# Nanobody variants against a DUF2019 domain-containing protein

Target, a DUF2019 domain-containing protein: MNPRIKEIWMESLKKIETAYRKFEEAAIKHAEATETGNYTQANKSYQVIAKSARYLKETNSIKQLSKLLDSESVGVRIWAATYLLPIFERNAMQILQSIASGNNIHSLTAKMTIDEWEKGTLIL

Starting nanobody, numbered sequentially along the chain: QVQLQESGGGLVQAGGSLRLSCTTSGFTSSDSVLSWFRQAPGEEREFVGAIYLSDGSTDYADSVKGRFTISRDNAKNTFYLQMNSLKTEDTAVYYCAKIVRVRGAFSPGHYPYWGQGTQVTVSS

A model of the two together, with the target as the first chain:
């Protein structure tokens, strides 16, 4: 393998790993901000989640989010499951339905996400 | 910005009734969800009930079913929580919430706007 090609490939893998970690971190912060009504932090965290997910989609790496479906963080589970609906629908839906069966703000968000998916109005 | 203000909280004897009001500013789209939550000291904020504006359906926590009713008055940008047959375990700070869809449809980009809360105290 050409050494310069190998270096470019390794740098791409680092960027993918960075996007994955930023997605996870921002999903945690988004859930905390949603719970407390900190709209500035919630919106900032949402923008990081969306940007990170877009990069993972563009690099054919979105399926890596499946490792986050078992996260202890409800924010990580709901966001990862949402972005996985188009490619891992059954597993993603099981996670969203589990969250929706709860009794908190994230349960309401999950119910709304499921409804949008079933109606075909969810845009990812 | 969406703003929410609760009113109607107070002290009431067990078995009594109380009606909470939530006045909301800003546009209320047909896919918004209007909801009530409550928080007792040392506990997480818990779901009480919601009305889904898309189809007018309602949902309630099992602990309040048959006792609490959500209603709305579109002419006044107000929705209500009618609480009947109150119990001491209903003692909490009650929050209204308006969950709006973020334009551009990045779900779960739905963002809850929280009110400041109103205290309800049920004495025996």
């Amino acid at each position: 393998m050409n050494p310069r090609i190998k270096e470019i490939w390794m740098e791409s893998l680092k960027k993918i790993e960075t996007a994955y970690r930023k997605f996870e971190e921002a999903a945690i912060k988004h859930a905390e901000a949603t719970e407390t009504g900190n709209y500035t932090q919630a919106n900032k965290s949402y923008q990081v989640i969306a940007k990170s997910a877009r990069y993972l989609k563009e690099t054919n790496s979105i399926k890596q989010l499946s490792k986050l479906l078992d996260s202890e963080s409800v924010g990580v589970r709901i966001w990862a499951a949402t972005y996985l609906l188009p490619i891992f629908e059954r597993n993603a839906m099981q996670i969203l339905q589990s969250i929706a069966s709860g009794n908190n703000i994230h349960s309401l968000t999950a119910k709304m996400t499921i409804d949008e998916w079933e109606k075909g109005t969810l845009i990812l | 910005q969406v703003q929410l203000q609760e009113s109607g909280g107070g002290l009431v004897q067990a078995g009594g009734s109380l009606r909470l009001s939530c006045t909301t500013s800003g546009f209320t789209s047909s896919d918004s969800v209007l909801s009530w939550f409550r928080q007792a000291p040392g506990e997480e904020r818990e779901f009480v009930g919601a009305i889904y504006l898309s189809d007018g359906s309602t949902d309630y926590a099992d602990s309040v079913k048959g006792r609490f009713t959500i209603s709305r008055d579109n002419a006044k940008n107000t929705f209500y929580l009618q609480m009947n047959s109150l119990k001491t375990e209903d003692t909490a700070v009650y929050y209204c919430a308006k969950i709006v869809r973020v334009r551009g449809a990045f779900s779960p980009g739905h963002y809850p706007y929280w009110g400041q809360g109103t205290q309800v105290t049920v004495s025996s």

All structures and binding outcomes here are computed predictions, not measurements.

## Design 1: S107->I

Does S107->I in the nanobody's CDR3 compromise recognition of the target? Yes, predicted recognition suffers. S107 has no steady target contact, so no lost interaction explains why isoleucine leaves the nanobody without a reliable placement. The starting nanobody remains the parent sequence.

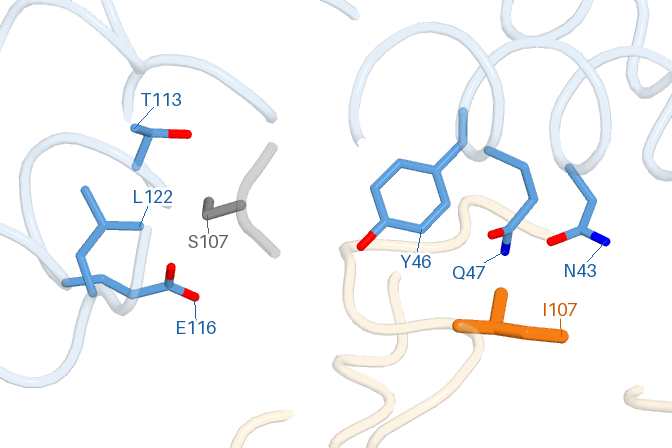
S107->I overlaid on the parent's pose near target Y46, T113 and E116, with the old side chain gray, the new one orange and target residues blue. Here and below, any dashes link polar atoms that lie close in one sampled model; the text goes by what most predictions agree on, which may be fewer bonds.

## Design 2: R101->H

Should R101->H in CDR3 be considered a gain-of-binding mutation? No, it is predicted to lose binding. R101 hydrogen-bonds to the backbone of target T121, whereas the histidine design has no dependable binding mode. Shorter and mostly uncharged, histidine may lack the reach or charge needed here.

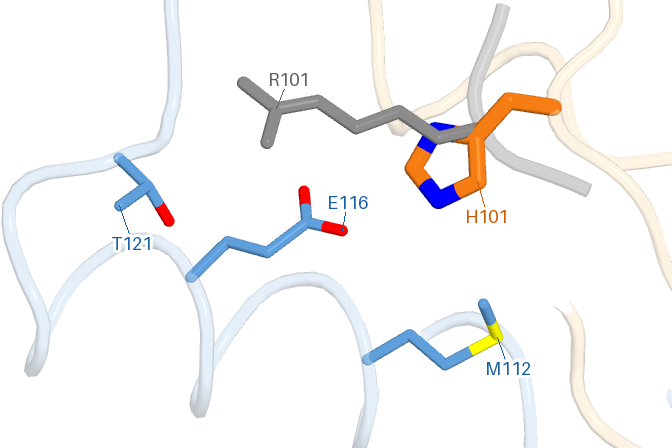
R101->H with target M112, E116 and T121.

## Design 3: I99->R

Assume I99->R is introduced in CDR3. Is binding predicted to drop? Yes, it is. I99 rests against target I105, L108 and M112, and with arginine the complex becomes uncertain. This nonpolar patch probably accommodates a charge poorly.

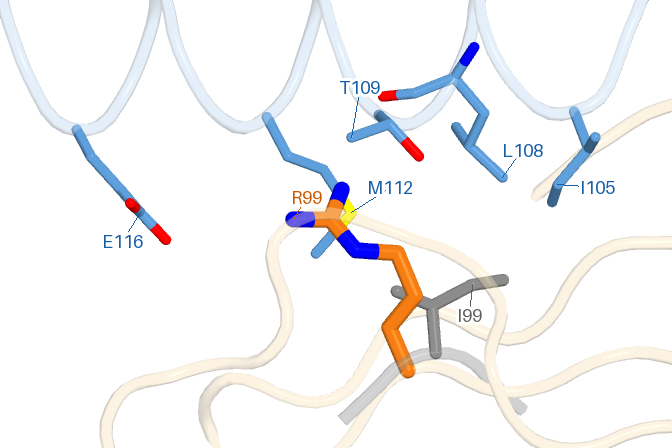
I99->R overlaid on the parent's pose beside target I105, L108 and M112.

## Design 4: V102->R and F106->G

Do V102->R and F106->G in CDR3 compromise recognition? No, predicted recognition improves greatly, and this becomes the parent sequence. V102 has no consistent partner, while R102 lies against target Y46. F106 only grazes that tyrosine, and G106 instead brushes target I123 and L124. Removing the ring may let the loop resettle while arginine reaches the tyrosine, but neither mutation can be credited alone.

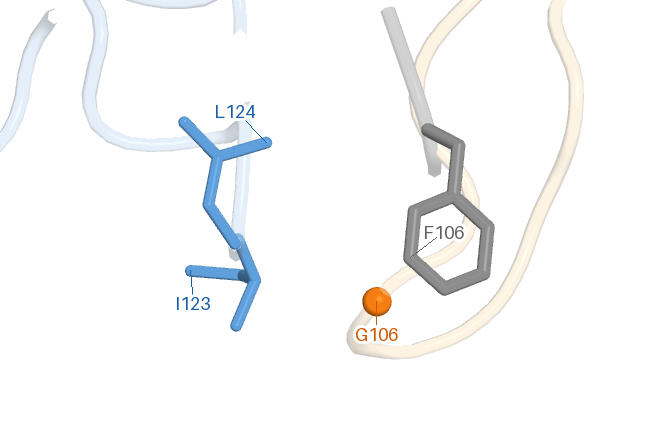
F106->G near target I123 and L124, with the previous nanobody overlaid on the new pose.

## Design 5: I99->F and R101->F

Should I99->F with R101->F count as a gain-of-binding design? No, it loses much of its predicted binding. In the parent sequence, I99 contacts target L108 and M112, and R101 forms a salt bridge with target E116. With two phenylalanines, no convincing arrangement emerges. Added bulk, lost charge or both could be responsible.

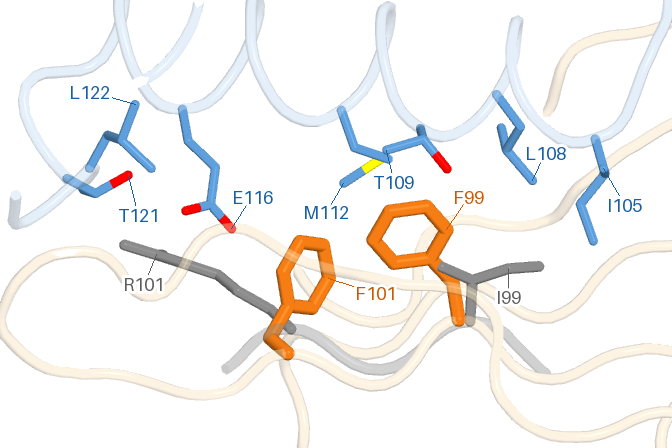
I99->F and R101->F with target L108, M112 and E116.

## Design 6: R101->F

Assume R101->F is introduced alone. Is binding predicted to drop? Yes, steeply. The salt bridge to target E116 disappears, and the nanobody docks differently, with F101 against target I8. This suggests that arginine helps hold the parent's orientation.

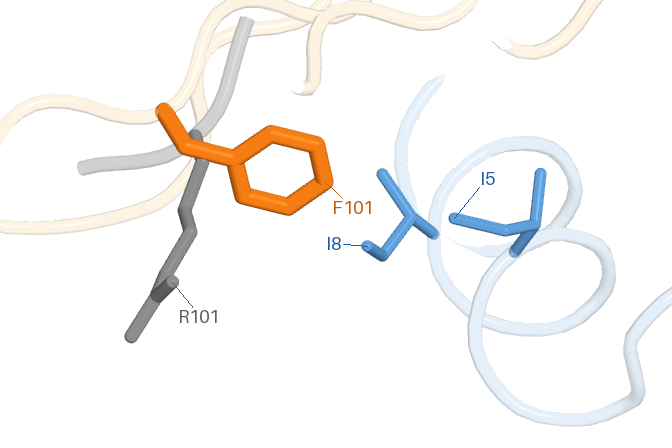
R101->F near target I5 and I8, with the previous nanobody overlaid on the new pose.

## Design 7: Y111->R

Does Y111->R in CDR3 compromise recognition? No, modelled recognition improves greatly, and the mutation joins the parent sequence. Y111 has no stable contact in the preceding parent, and R111 only skims target N43, while nanobody R101 gains contact with target M112. These small changes do not account for so large a gain, which may be indirect.

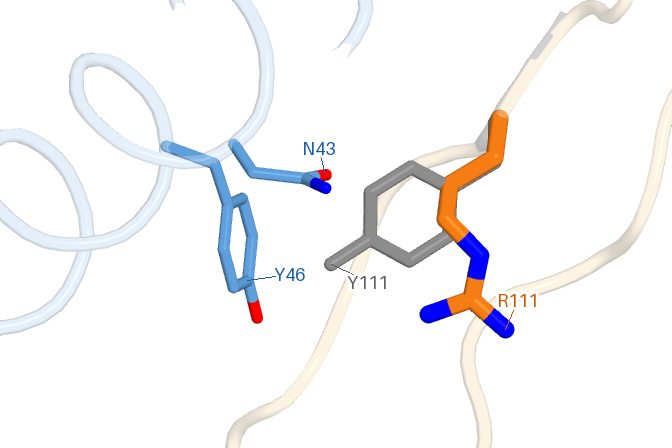
Y111->R with target N43 and Y46.

## Design 8: V33->Y and R102->P

Should V33->Y in CDR1 with R102->P in CDR3 be considered a gain-of-binding design? No, predicted binding falls sharply. V33 sits against target L108 and M112, while R102 hydrogen-bonds to target N43 and leans on target Y46. The double mutant cannot be placed reliably. Tyrosine may crowd the patch, and proline cannot donate that hydrogen bond, but their effects are not separated.

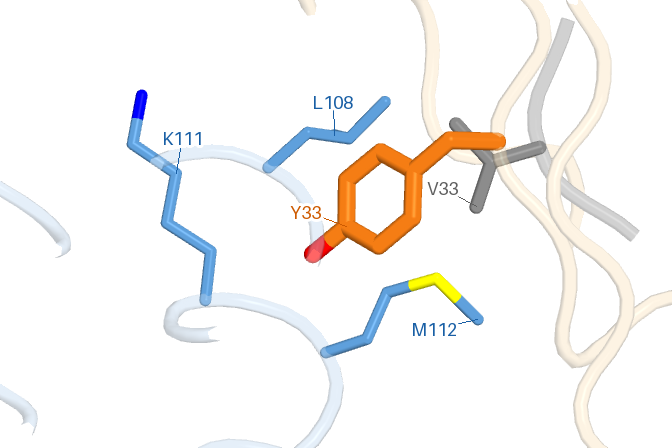
V33->Y with target L108, K111 and M112.

## Design 9: G106->L

Suppose G106->L is introduced in CDR3. Is binding expected to drop? Yes, by a wide margin. G106 now makes a backbone-to-backbone hydrogen bond with target I123, and leucine leaves the docking unresolved. Glycine's small size and flexibility may permit this close approach, consistent with the earlier gain when phenylalanine gives way to it in design 4.

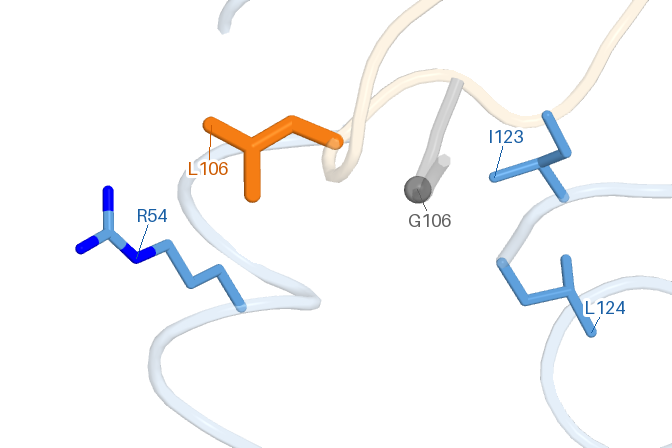
G106->L with target R54, I123 and L124.

## Design 10: S107->I

Does S107->I compromise recognition in the current parent sequence? Yes, predicted recognition suffers badly. S107 lightly touches target Y46 and I123. Isoleucine presses against that tyrosine, but nanobody A105 loses its contact with target I123. A bulky, branched side chain may distort this turn, which would also fit design 1.

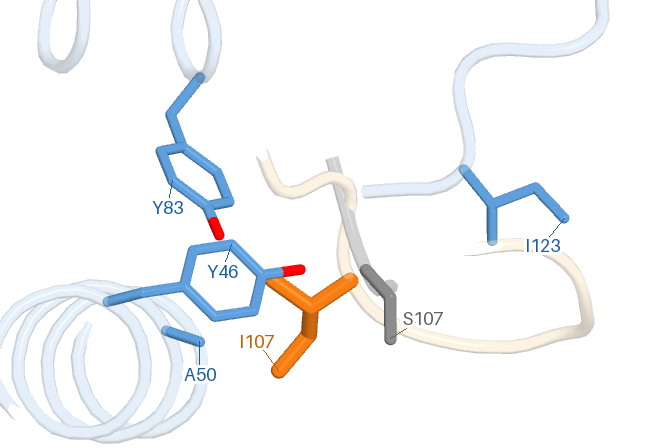
S107->I with target Y46, A50, Y83 and I123.

## Design 11: P112->T

Should P112->T in CDR3 be considered a gain-of-binding mutation? Yes, it gains predicted binding and is carried into the parent sequence. Both residues contact target T34 and I105. Elsewhere, nanobody I99 gains contact with target I105 and R101 gains a hydrogen bond to the backbone of target M112, although nanobody A105 loosens from target I123. Releasing proline's backbone constraint may help the loop settle.

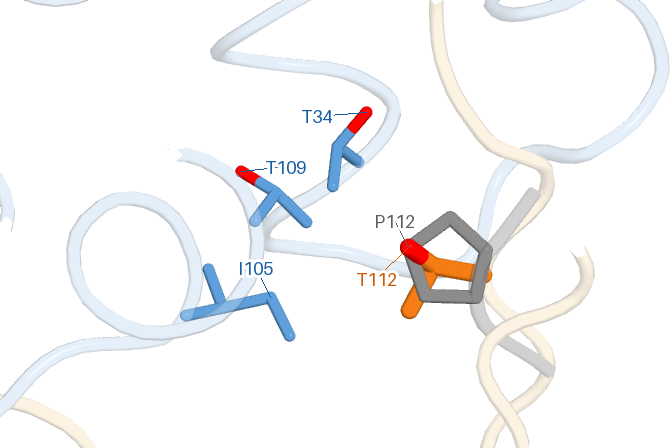
P112->T with target T34, I105 and T109.

## Design 12: I99->T and T112->P

Assume I99->T and T112->P are introduced. Is binding predicted to drop? Yes, heavily. Both positions lose target I105: T99 keeps only target M112, and P112 only target T34. Nanobody R101 also loses its salt bridge to target D115, and new contacts, including one between nanobody D55 and target K119, do not compensate. Proline undoes the previous gain, and the smaller, polar threonine at 99 probably adds to the damage.

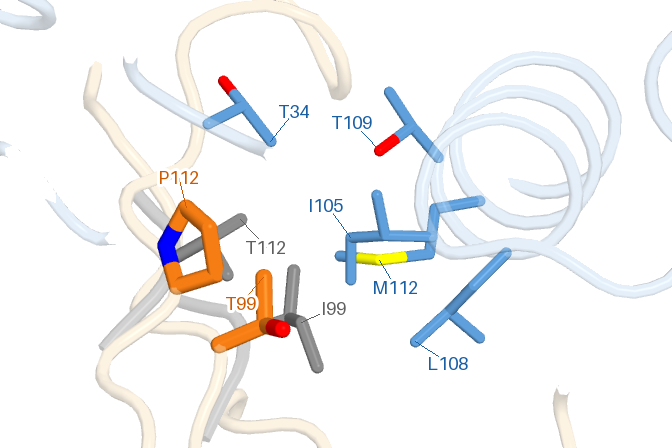
I99->T and T112->P with target T34, I105, L108 and M112.

## Design 13: R101->F

Does R101->F compromise recognition in the updated parent sequence? Yes, computed recognition is severely weakened. R101 now forms salt bridges with target D115 and E116 and a hydrogen bond to the backbone of target M112. Phenylalanine retains only packing against that methionine. Although nanobody S107 gains a hydrogen bond to target E116, the acidic pair seems to favor a positive partner.

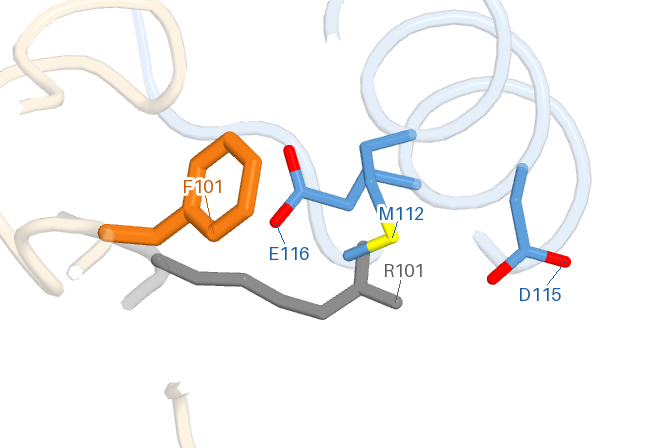
R101->F with target M112, D115 and E116.

## Design 14: A105->P

Should A105->P in CDR3 count as a gain-of-binding mutation? No, predicted binding is about the same, and the parent sequence keeps alanine. Either residue merely brushes target I123, suggesting that this side chain contributes little.

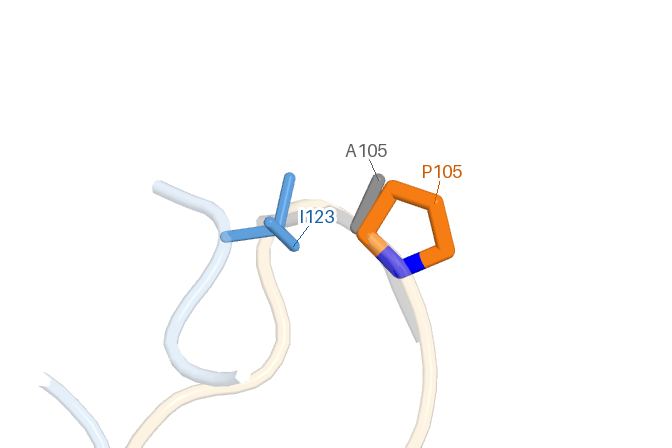
A105->P with target I123.

## Design 15: R101->K

Suppose R101->K is introduced. Is binding predicted to drop? No, it stays roughly level, and the parent sequence keeps arginine. Lysine lacks arginine's salt bridges to target D115 and E116, but lies against the glutamate and hydrogen-bonds to the backbone of target T121. Nanobody E46 also gains a hydrogen bond to target N103. Given the histidine and phenylalanine results, a long, positive side chain may matter more than its exact bonds.

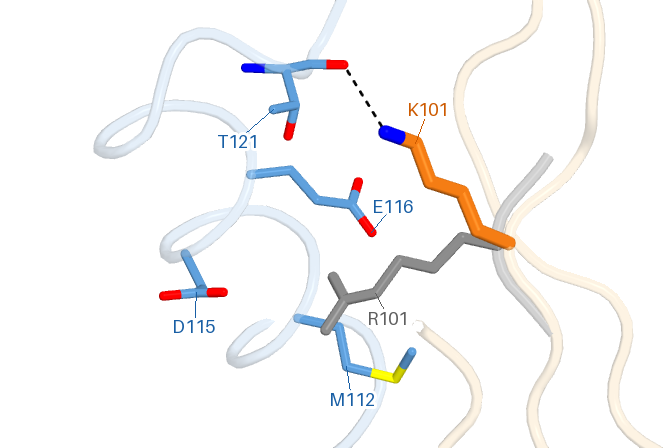
R101->K with target M112, D115, E116 and T121.

## Design 16: I99->L and H110->R

Do I99->L and H110->R in CDR3 compromise recognition? Yes, predicted recognition declines, and neither is kept. Leucine preserves isoleucine's partners. H110 fits against target T109, M112, T113 and E116, hydrogen-bonding to the last. R110 keeps the methionine and forms a salt bridge with the glutamate but loses both threonines, while nanobody R101 loses target M112 and D115. The new arginine may displace R101, though neither mutation is tested alone.

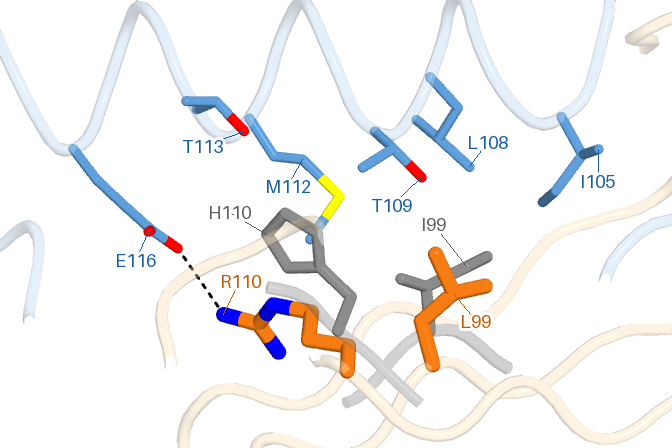
I99->L and H110->R with target I105, L108, T109, M112, T113 and E116.

## What this target wants from a binder

The best design overall carries V102->R, F106->G, Y111->R and P112->T, and is predicted to bind far better than the start: QVQLQESGGGLVQAGGSLRLSCTTSGFTSSDSVLSWFRQAPGEEREFVGAIYLSDGSTDYADSVKGRFTISRDNAKNTFYLQMNSLKTEDTAVYYCAKIVRRRGAGSPGHRTYWGQGTQVTVSS

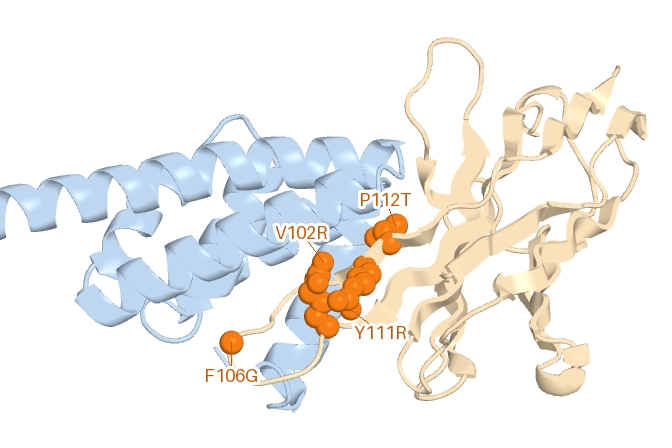
The whole final complex, with the target pale blue, the nanobody pale orange and side chains that differ from the start as orange spheres.

The predictions favor nonpolar cover for target I105, L108 and M112, supplied by nanobody V33, F37, F47, Y52 and I99. Beside this patch, they favor arginine or lysine at nanobody position 101, near target D115 and E116. In the best design, nanobody H110 also bonds to that glutamate, and D59 pairs with target K111.

Elsewhere in CDR3, the favored combination has R102 against target N43 and Y46, glycine at 106 meeting the backbone of target I123, a small serine at 107, and P108 against target W79 and Y83. Arginine at 111 and threonine at 112 help, perhaps by shaping the loop.

The predictions disfavor charged or polar replacements for nanobody I99, rings at 101, and bulky side chains at 106 or 107.